# A minibinder against a Clostridium PTS sugar transporter subunit IIA

One glutamate stood out at this site, a negative charge on a helical face it shared with a proline and two leucines. It belonged to our target, the PTS sugar transporter subunit IIA from Clostridium, and opposite it sat a helical minibinder of 82 residues. All the structures and changes in binding that follow were computed, and none was measured.

The target sequence: MLGIIVVTHSTLCNGLIESGEFISGKLNNVRAVSLDSEGVDVFRNKLEEAVDDLEKECEAILFMADLKCATPYNEASRYVQGNRSNNRLISGVNLPMFLEAALSLKYENNIDKIINSAIDSGKNSIDIFRVSLYENDEDEL

The starting binder: SREELLKKLEEELLKKFEDIYNKGPRNIAPSIEREMKGAREAGITAEEVEEVLKSILRKFGGRAGFILRLAARYALRFFKAQ

The two are predicted to dock like this:
Amino acid sequence: MLGIIVVTHSTLCNGLIESGEFISGKLNNVRAVSLDSEGVDVFRNKLEEAVDDLEKECEAILFMADLKCATPYNEASRYVQGNRSNNRLISGVNLPMFLEAALSLKYENNIDKIINSAIDSGKNSIDIFRVSLYENDEDEL
Amino acid sequence: SREELLKKLEEELLKKFEDIYNKGPRNIAPSIEREMKGAREAGITAEEVEEVLKSILRKFGGRAGFILRLAARYALRFFKAQ
């Protein structure tokens, strides 16, 4: 079983989970840890608690951070080394990226497959509006 | 018959996808899971599920945005994992 911890500056992580649950329904094994005005020591303790909690039932954790190499990202990176090398950390989380990853927990056990599909969904959802009358209907699932 | 079974699945899924499109996505995973469990119990194959989902997406055409495609991907992958 796999878990997700979303780590962000302020409540972005809470908003992602709330929006995701609105769209998908209840999501299990997903936690939010926000960095707020209480500082990095409080964030670090909250992150440790979230990791310990998920490790009771999850064999690996995917950390999803807002900003590469910022504090939430750097603190999470401590949990993807050593005896926790089965864990993974990705950054630049947006709602499509989160939704793809969180729903994949229901059917996928390979964390690297989850990462690939989540990153793909996150990147492919970013675009500019174009005035178009129609598009080709060739679809891949 | 098999043809009737697949037509019924397509009708049920199309109605669900139309609800998602017209009323907005809300709590979509449980109902998709229920449809896919029913399809597996009925002996429908992964290839048949995929073709039904592709047929539904084609009916939406350019209206098939991120959410409908997510719903289709989830449905197929959930079916395969059972």
């Amino acid at each position: 079983m796999l878990g997700i911890i979303v780590v962000t500056h302020s409540t972005l992580c809470n908003g992602l989970i709330e929006s995701g649950e609105f769209i998908s329904g209840k999501l299990n094994n997903v936690r939010a840890v926000s960095l707020d005005s209480e500082g990095v020591d409080v964030f670090r303790n909250k992150l440790e608690e979230a990791v310990d909690d998920l490790e009771k039932e999850c064999e690996a954790i995917l950390f999803m951070a807002d900003l590469k190499c910022a504090t939430p990202y750097n603190e999470a990176s401590r949990y993807v080394q050593g005896n926790r090398s089965n864990n993974r950390l990705i950054s630049g989380v947006n709602l499509p990226m989160f939704l793809e990853a969180a729903l994949s927990l229901k059917y996928e056990n390979n964390i690297d497959k989850i990462i690939n599909s989540a990153i793909d969904s996150g990147k492919n959802s970013i675009d500019i509006f174009r005035v178009s009358l129609y598009e080709n209907d060739e679809d891949e699932l | 018959s098999r043809e009737e079974l697949l037509k019924k699945l397509e009708e049920e899924l199309l109605k669900k996808f139309e609800d998602i499109y017209n009323k907005g996505p809300r709590n979509i995973a449980p109902s998709i899971e229920r449809e896919m469990k029913g399809a597996r119990e009925a002996g429908i194959t992964a290839e048949e599920v995929e073709e039904v989902l592709k047929s539904i997406l084609r009916k939406f055409g350019g209206r098939a945005g991120f959410i409908l495609r997510l719903a289709a991907r989830y449905a197929l992958r959930f079916f395969k994992a059972q």

The binder met the target in two main places. Its residues P25 to A29, running from a loop into helix 2, lay along the target's F22, I23 and S24 and made backbone hydrogen bonds with them. Its helix 4 covered the target's surface from P96 to Y107, including that glutamate, E100.

## The start of helix 2 and the start of helix 4

The first mutant was P30->G, and the modelled interaction got weaker. The proline, in helix 2, had only grazed the target's S24, and glycine made no lasting contact. Nearby, though, binder N27 lost its backbone hydrogen bonds to target F22 and I23, and binder R26 came off F22, while binder A29 gained the target's K106. Proline restricts the backbone, so it may have held the adjoining loop in shape.

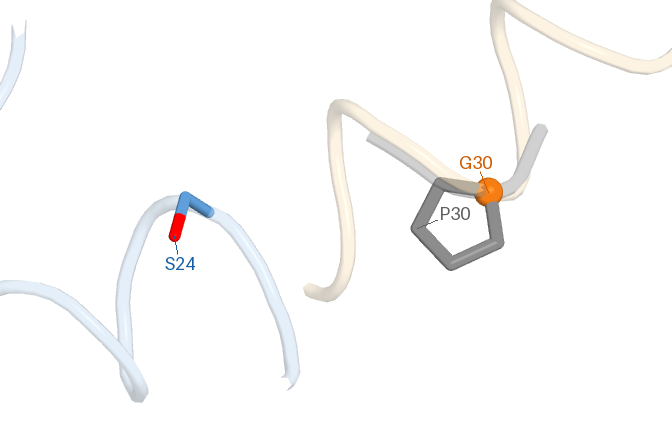
P30->G beside the target's S24, with the old side chain in gray, the new one in orange and target residues in blue. Throughout, dashed lines are the polar contacts of just the one model drawn; the description keeps to bonds found in a majority of the models.

F66->W, in helix 4, left the modelled interface about as it was. Phenylalanine had rested on the target's P96, and the larger tryptophan also reached L99 and S121. Covering more surface brought no clear advantage, and phenylalanine stayed.

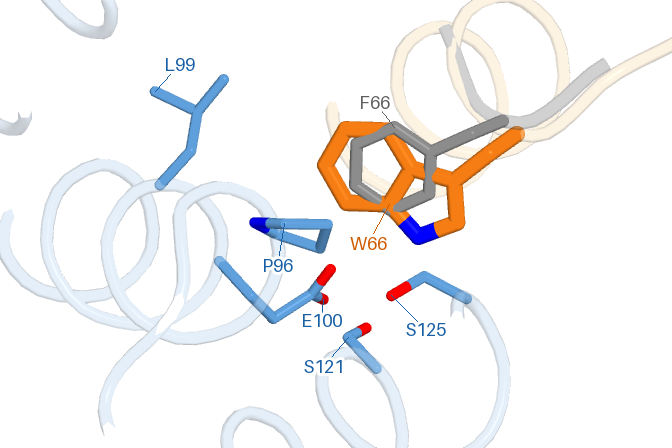
F66->W among the target's P96, L99, E100, S121 and S125.

## The loops and helix 3

With R26->I, the modelled interface deteriorated sharply. This loop arginine had lain against the target's F22, whereas isoleucine only brushed F22 and I23. A side chain that branches close to the backbone may have fitted this spot poorly, however hydrophobic it was.

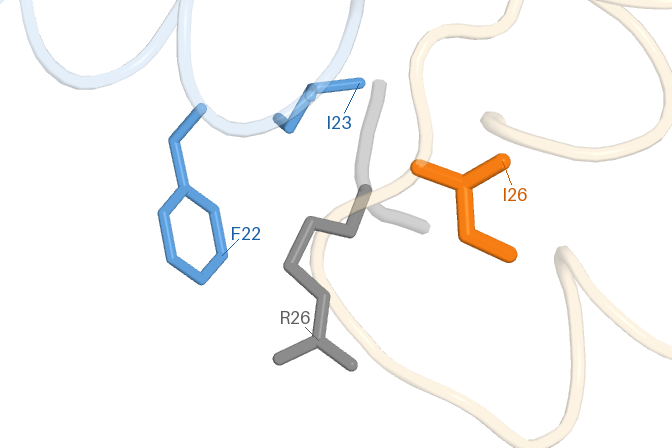
R26->I next to the target's F22 and I23.

The mutation E50->L made no appreciable difference to the modelled interaction. Neither glutamate nor leucine at this helix 3 position kept up contact with the target, and the starting binder remained the best design so far.

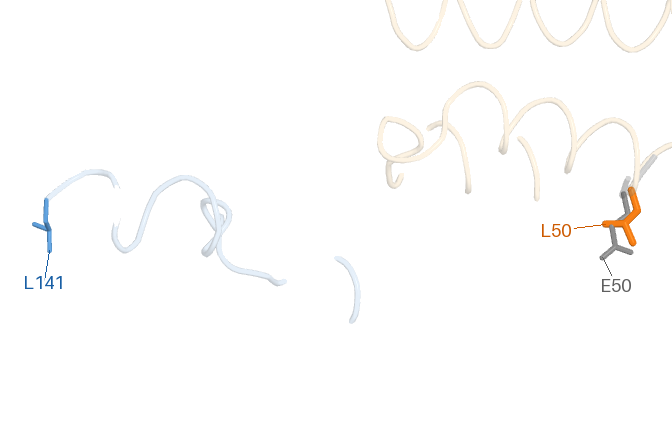
E50->L, shown with the target's L141.

Next came G65->P, and the modelled interaction got stronger. Neither residue, in the loop before helix 4, engaged the target itself. Its neighbours adjusted, with binder F66 gaining the target's S121 and binder I67 losing the target's I23. Replacing flexible glycine with proline plausibly steadied the start of the helix. This became the best design so far, and P65 was carried forward.

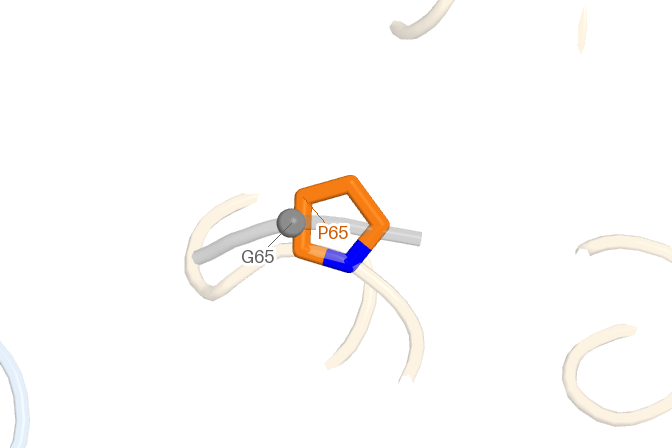
G65->P, with no target residue near enough to be drawn.

## Helix 2 and the aromatic face of helix 4

The modelled interaction held level with I28->M. Methionine kept the backbone hydrogen bond from the start of helix 2 to the target's I23 and added packing against the same residue. That extra contact made little difference, so isoleucine remained.

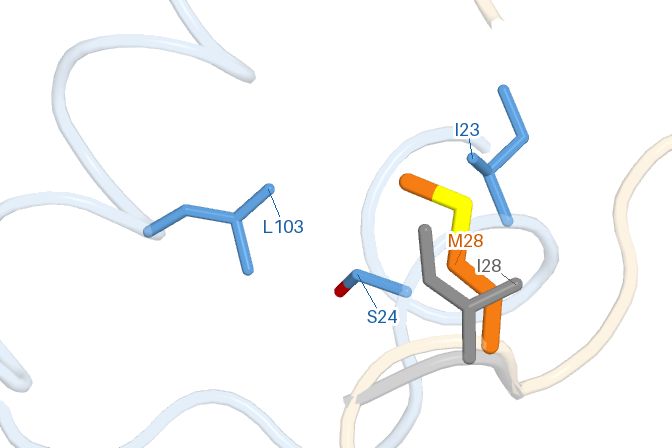
I28->M near the target's I23, S24 and L103.

The double mutant I28->L/Y74->H weakened the modelled interaction. Leucine preserved the backbone bond to the target's I23. In helix 4, tyrosine had spanned the target's L103, K106 and Y107, and the smaller histidine let go of K106. Binder E33 also traded its salt bridge with K106 for a hydrogen bond to Y107, and the contacts of binder R77 and F78 were rearranged. The looser hold on K106 was a possible cause, but neither mutation was tested alone.

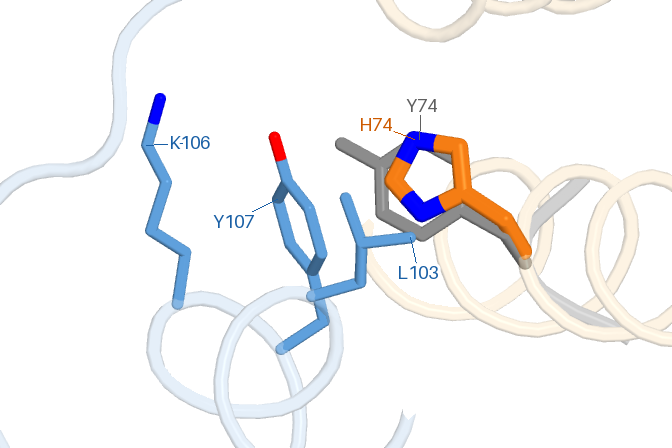
Y74->H facing the target's L103, K106 and Y107.

For L5->K/I28->L, the modelled interface deteriorated. Position 5, in helix 1, had no stable contact with the target before or after. Binder L28 actually added packing on target I23 and a backbone bond to S24, so the contacts did not explain the result. Lysine might have disturbed the binder's own packing, although L28 could not be excused.

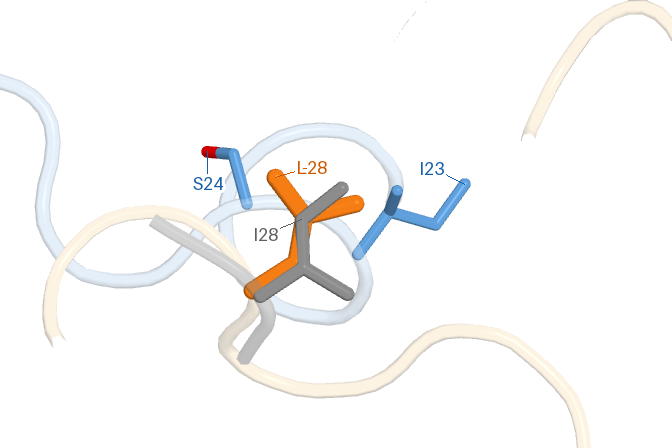
I28->L alongside the target's I23 and S24.

With E35->M/F78->W, the modelled interface improved. Position 35, in helix 2, had no settled partner on the target in either form. In helix 4, F78 had skimmed the target's Y107, and tryptophan skimmed both K106 and Y107. Such faint contacts offered little explanation, and the credit belonged to the pair. Both mutations joined P65 in the best design so far.

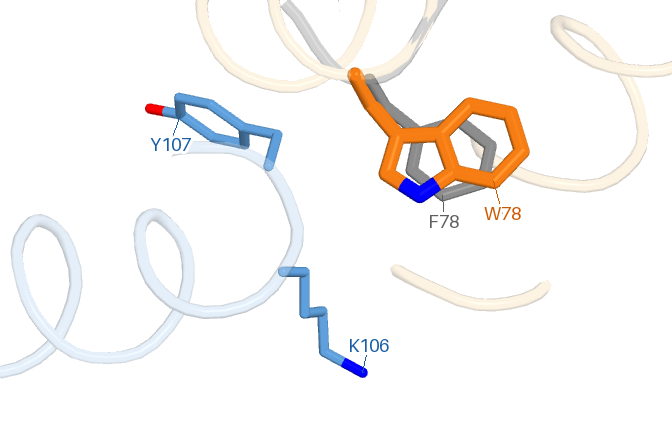
F78->W near the target's K106 and Y107.

A29->L made the modelled interaction weaker. Leucine retained alanine's backbone hydrogen bond to the target's S24 and pressed its side chain against S24 and L103. Binder W78 gained a hydrogen bond to target Y107, but binder Y74 lost its contact with K106. Extra bulk on this turn of helix 2 may have crowded the neighbouring packing.

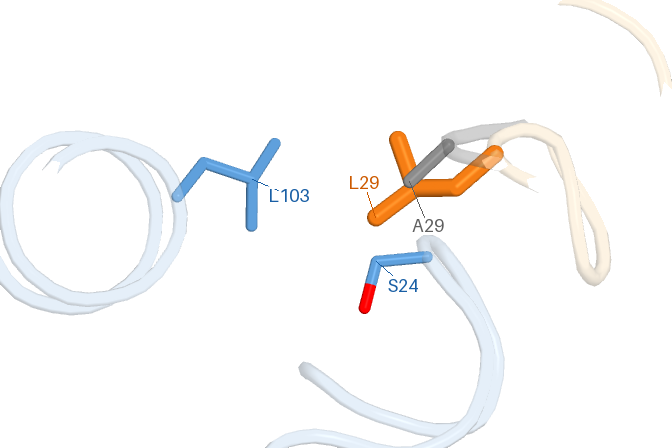
A29->L with the target's S24 and L103.

The pair L14->E/Y74->H gave a weaker modelled interaction. Here histidine kept all of tyrosine's partners, the target's L103, K106 and Y107, and position 14 in helix 1 had none to lose. The contacts therefore left the cause open. A smaller, more polar ring might have packed less well, or the new charge might have unsettled the binder's fold.

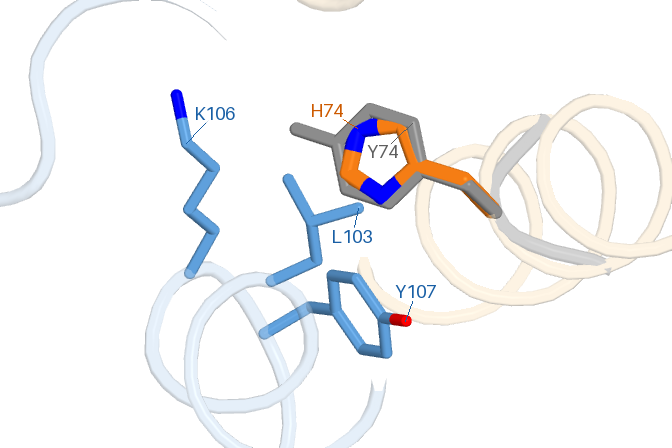
Y74->H and the target's L103, K106 and Y107.

## Around the target's E100 and L103

R77->V weakened the modelled interaction greatly. From helix 4, arginine had formed a salt bridge with the target's E100 while leaning on Y107. Valine still touched Y107, but had neither the reach nor the charge to pair with E100. Binder Y74 also lost target K106, while binder W78 gained a hydrogen bond to Y107. The missing salt bridge was the likeliest explanation.

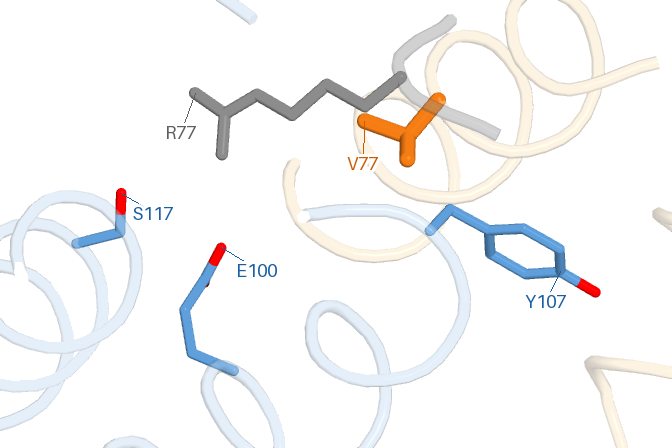
R77->V opposite the target's E100, Y107 and S117.

With F66->Y/Y74->N, the modelled interface deteriorated badly. Tyrosine at 66 stayed on the target's P96 and added hydrogen bonds to its backbone and to E100. Asparagine at 74, however, scarcely reached the target's L103 and Y107 and lost K106. New contacts appeared from binder E33 to target Y107, and from binder E50 and K54 to target L141. These gains probably could not replace a broad aromatic surface at 74, though Y66 may have carried a cost of its own.

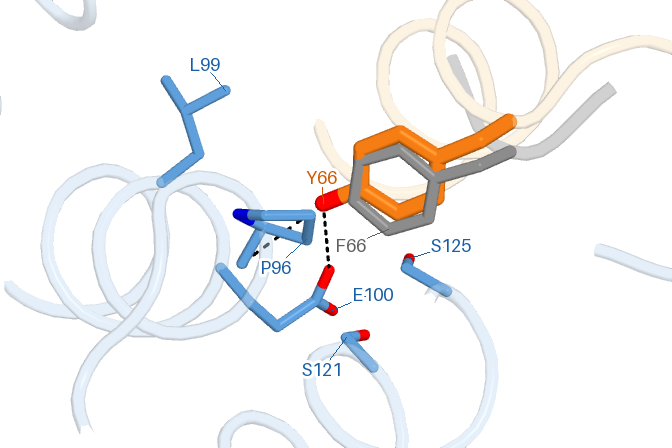
F66->Y among the target's P96, L99, E100, S121 and S125.

The modelled interaction became much weaker with A29->H. Histidine kept the backbone bond to the target's S24, touched its S24, G25, L103 and K106, and hydrogen-bonded to the backbone of its K26. The backbone pairing changed too, as binder I28 gained a bond to S24 and binder N27 lost its bond to F22. Both larger residues tried at 29 had thus added contacts and fared worse, suggesting room for only a small side chain.

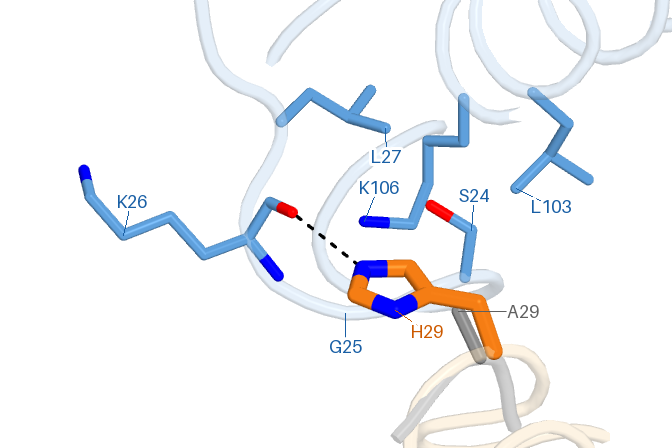
A29->H with the target's S24, G25, K26, L27, L103 and K106.

F66->S/Y74->M brought a large deterioration in the modelled interface. Serine gave up the target's P96 and S121, and methionine held only L103 of tyrosine's former partners. The binder shifted on the target, with its R77 leaving target Y107 and its E33 forming a hydrogen bond there. The two rings had probably helped seat helix 4, but their separate shares could not be told apart.

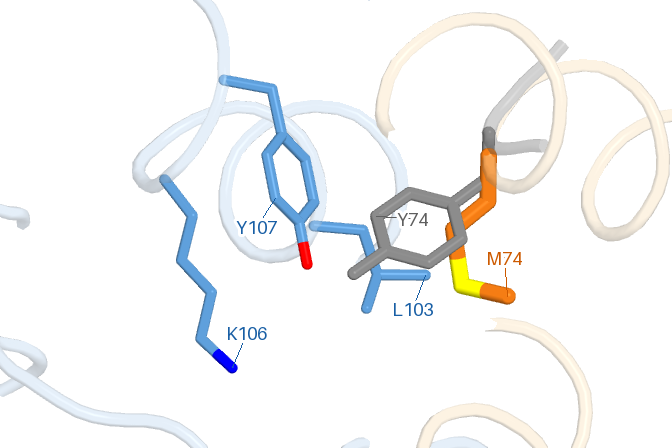
Y74->M facing the target's L103, K106 and Y107.

## The loop into helix 2 and the outer turns of helix 4

R26->N left the modelled interaction essentially unchanged and was not kept. Like arginine, asparagine lay against the target's F22, and it added a hydrogen bond to that residue's backbone. Set beside the isoleucine result, this suggested that position 26 depended more on a close fit to F22 than on a positive charge.

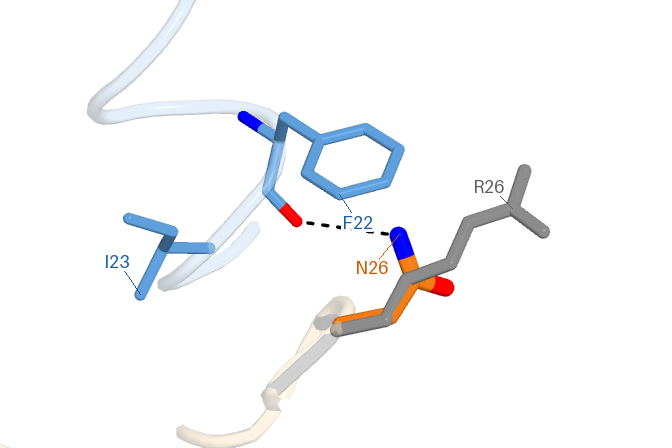
R26->N next to the target's F22 and I23.

With P30->T, the modelled interaction got weaker. Threonine, like proline, made only glancing contact with the target's S24. Elsewhere, binder I28 gained packing on target I23, and binder F66 lost S121. Since glycine had also fallen short, proline's value seemed to lie in shaping the start of helix 2.

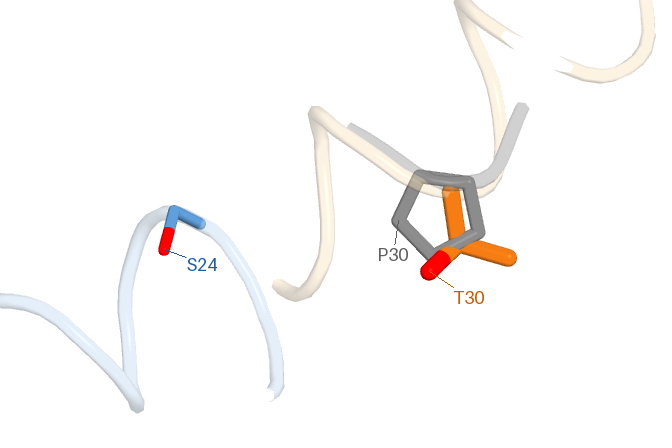
P30->T beside the target's S24.

The modelled interface deteriorated steeply with N27->S/A81->P. Serine preserved the loop's backbone bonds to the target's F22 and I23, and proline still sat against its Y107. Around it, binder Y74 lost target K106, binder R77 swapped packing on Y107 for a hydrogen bond to S104, and binder W78 and Q82 gained hydrogen bonds to Y107. Proline lacks the backbone NH that a helix needs in its later turns, so it may have distorted helix 4. A contribution from serine could not be excluded.

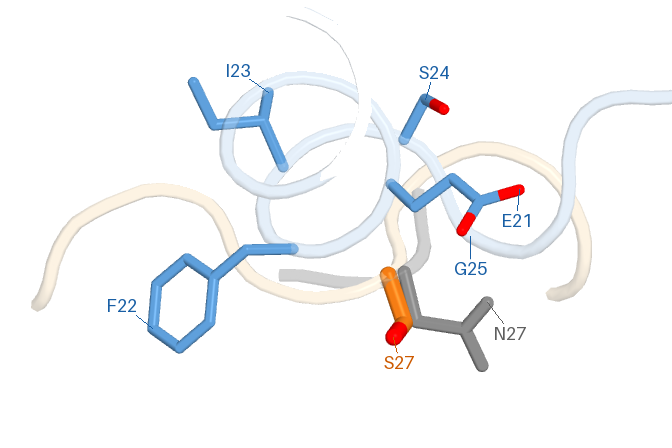
N27->S along the target's E21, F22, I23, S24 and G25.

P30->L/R73->I made the modelled interaction far weaker. Leucine at 30 only grazed the target's S24, as proline had. Arginine at 73 had made a salt bridge to the target's E100 and a hydrogen bond to S121, and isoleucine lost both, merely brushing Y107. Binder F66 also left S121, while binder I28 and A29 gained contacts with S24. Losing a partner for E100 probably mattered, but other replacements of P30 had been costly by themselves.

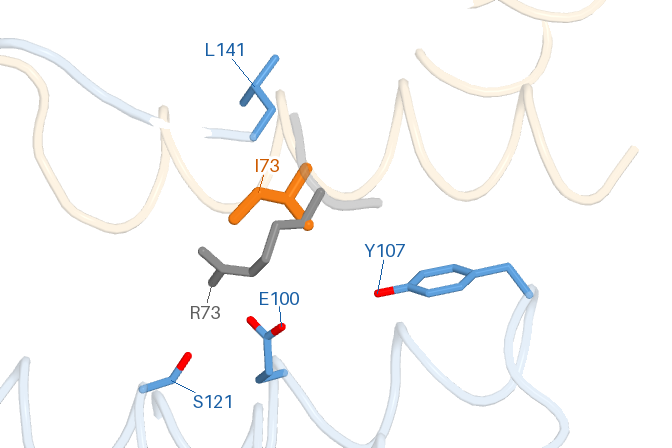
R73->I with the target's E100, Y107, S121 and L141.

## The whole interface

The best design overall carried E35->M/G65->P/F78->W. Its modelled interaction was far stronger than that of the starting binder, and its interface was predicted with confidence, even though none of the new side chains made a firm contact with the target.

Its sequence: SREELLKKLEEELLKKFEDIYNKGPRNIAPSIERMMKGAREAGITAEEVEEVLKSILRKFGGRAPFILRLAARYALRWFKAQ

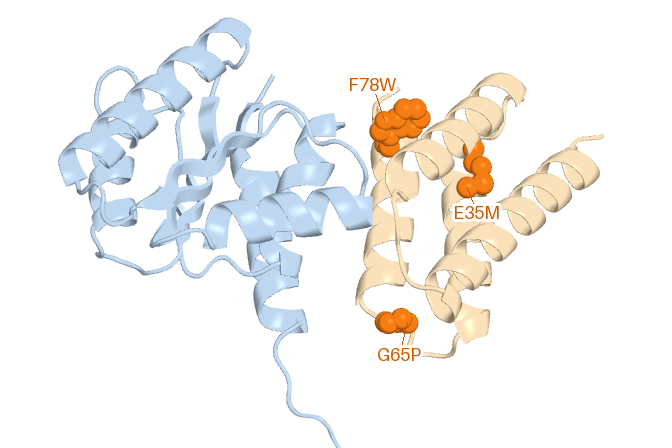
The whole final complex, with the target in pale blue, the binder in pale orange and the side chains changed by E35->M/G65->P/F78->W as orange spheres.

So what did this target want from a binder? Along its F22, I23 and S24, the predictions favored backbone pairing with binder residues 27 to 29. That went best with arginine or asparagine at 26, a small alanine at 29 and proline at 30.

On binder helix 4, they favored an aromatic ring at 66 over the target's P96, tyrosine at 74 across its L103, K106 and Y107, and arginines facing its E100, with clearer evidence for 77 than for 73. Binder L70 on the target's leucines and binder E33 paired with K106 completed the interface, though neither was varied. Just outside it, the predictions preferred proline at 65, and methionine at 35 together with tryptophan at 78.

They argued against bulk at 29, isoleucine at 26 and replacing the proline at 30 or the arginine at 77. On the less certain evidence of double mutants, they also discouraged smaller side chains at 74, new charges in place of helix 1 leucines and proline late in helix 4. Above all, they favored a well-shaped backbone presenting flat rings to the hydrophobic surface and long, positive side chains to the target's E100.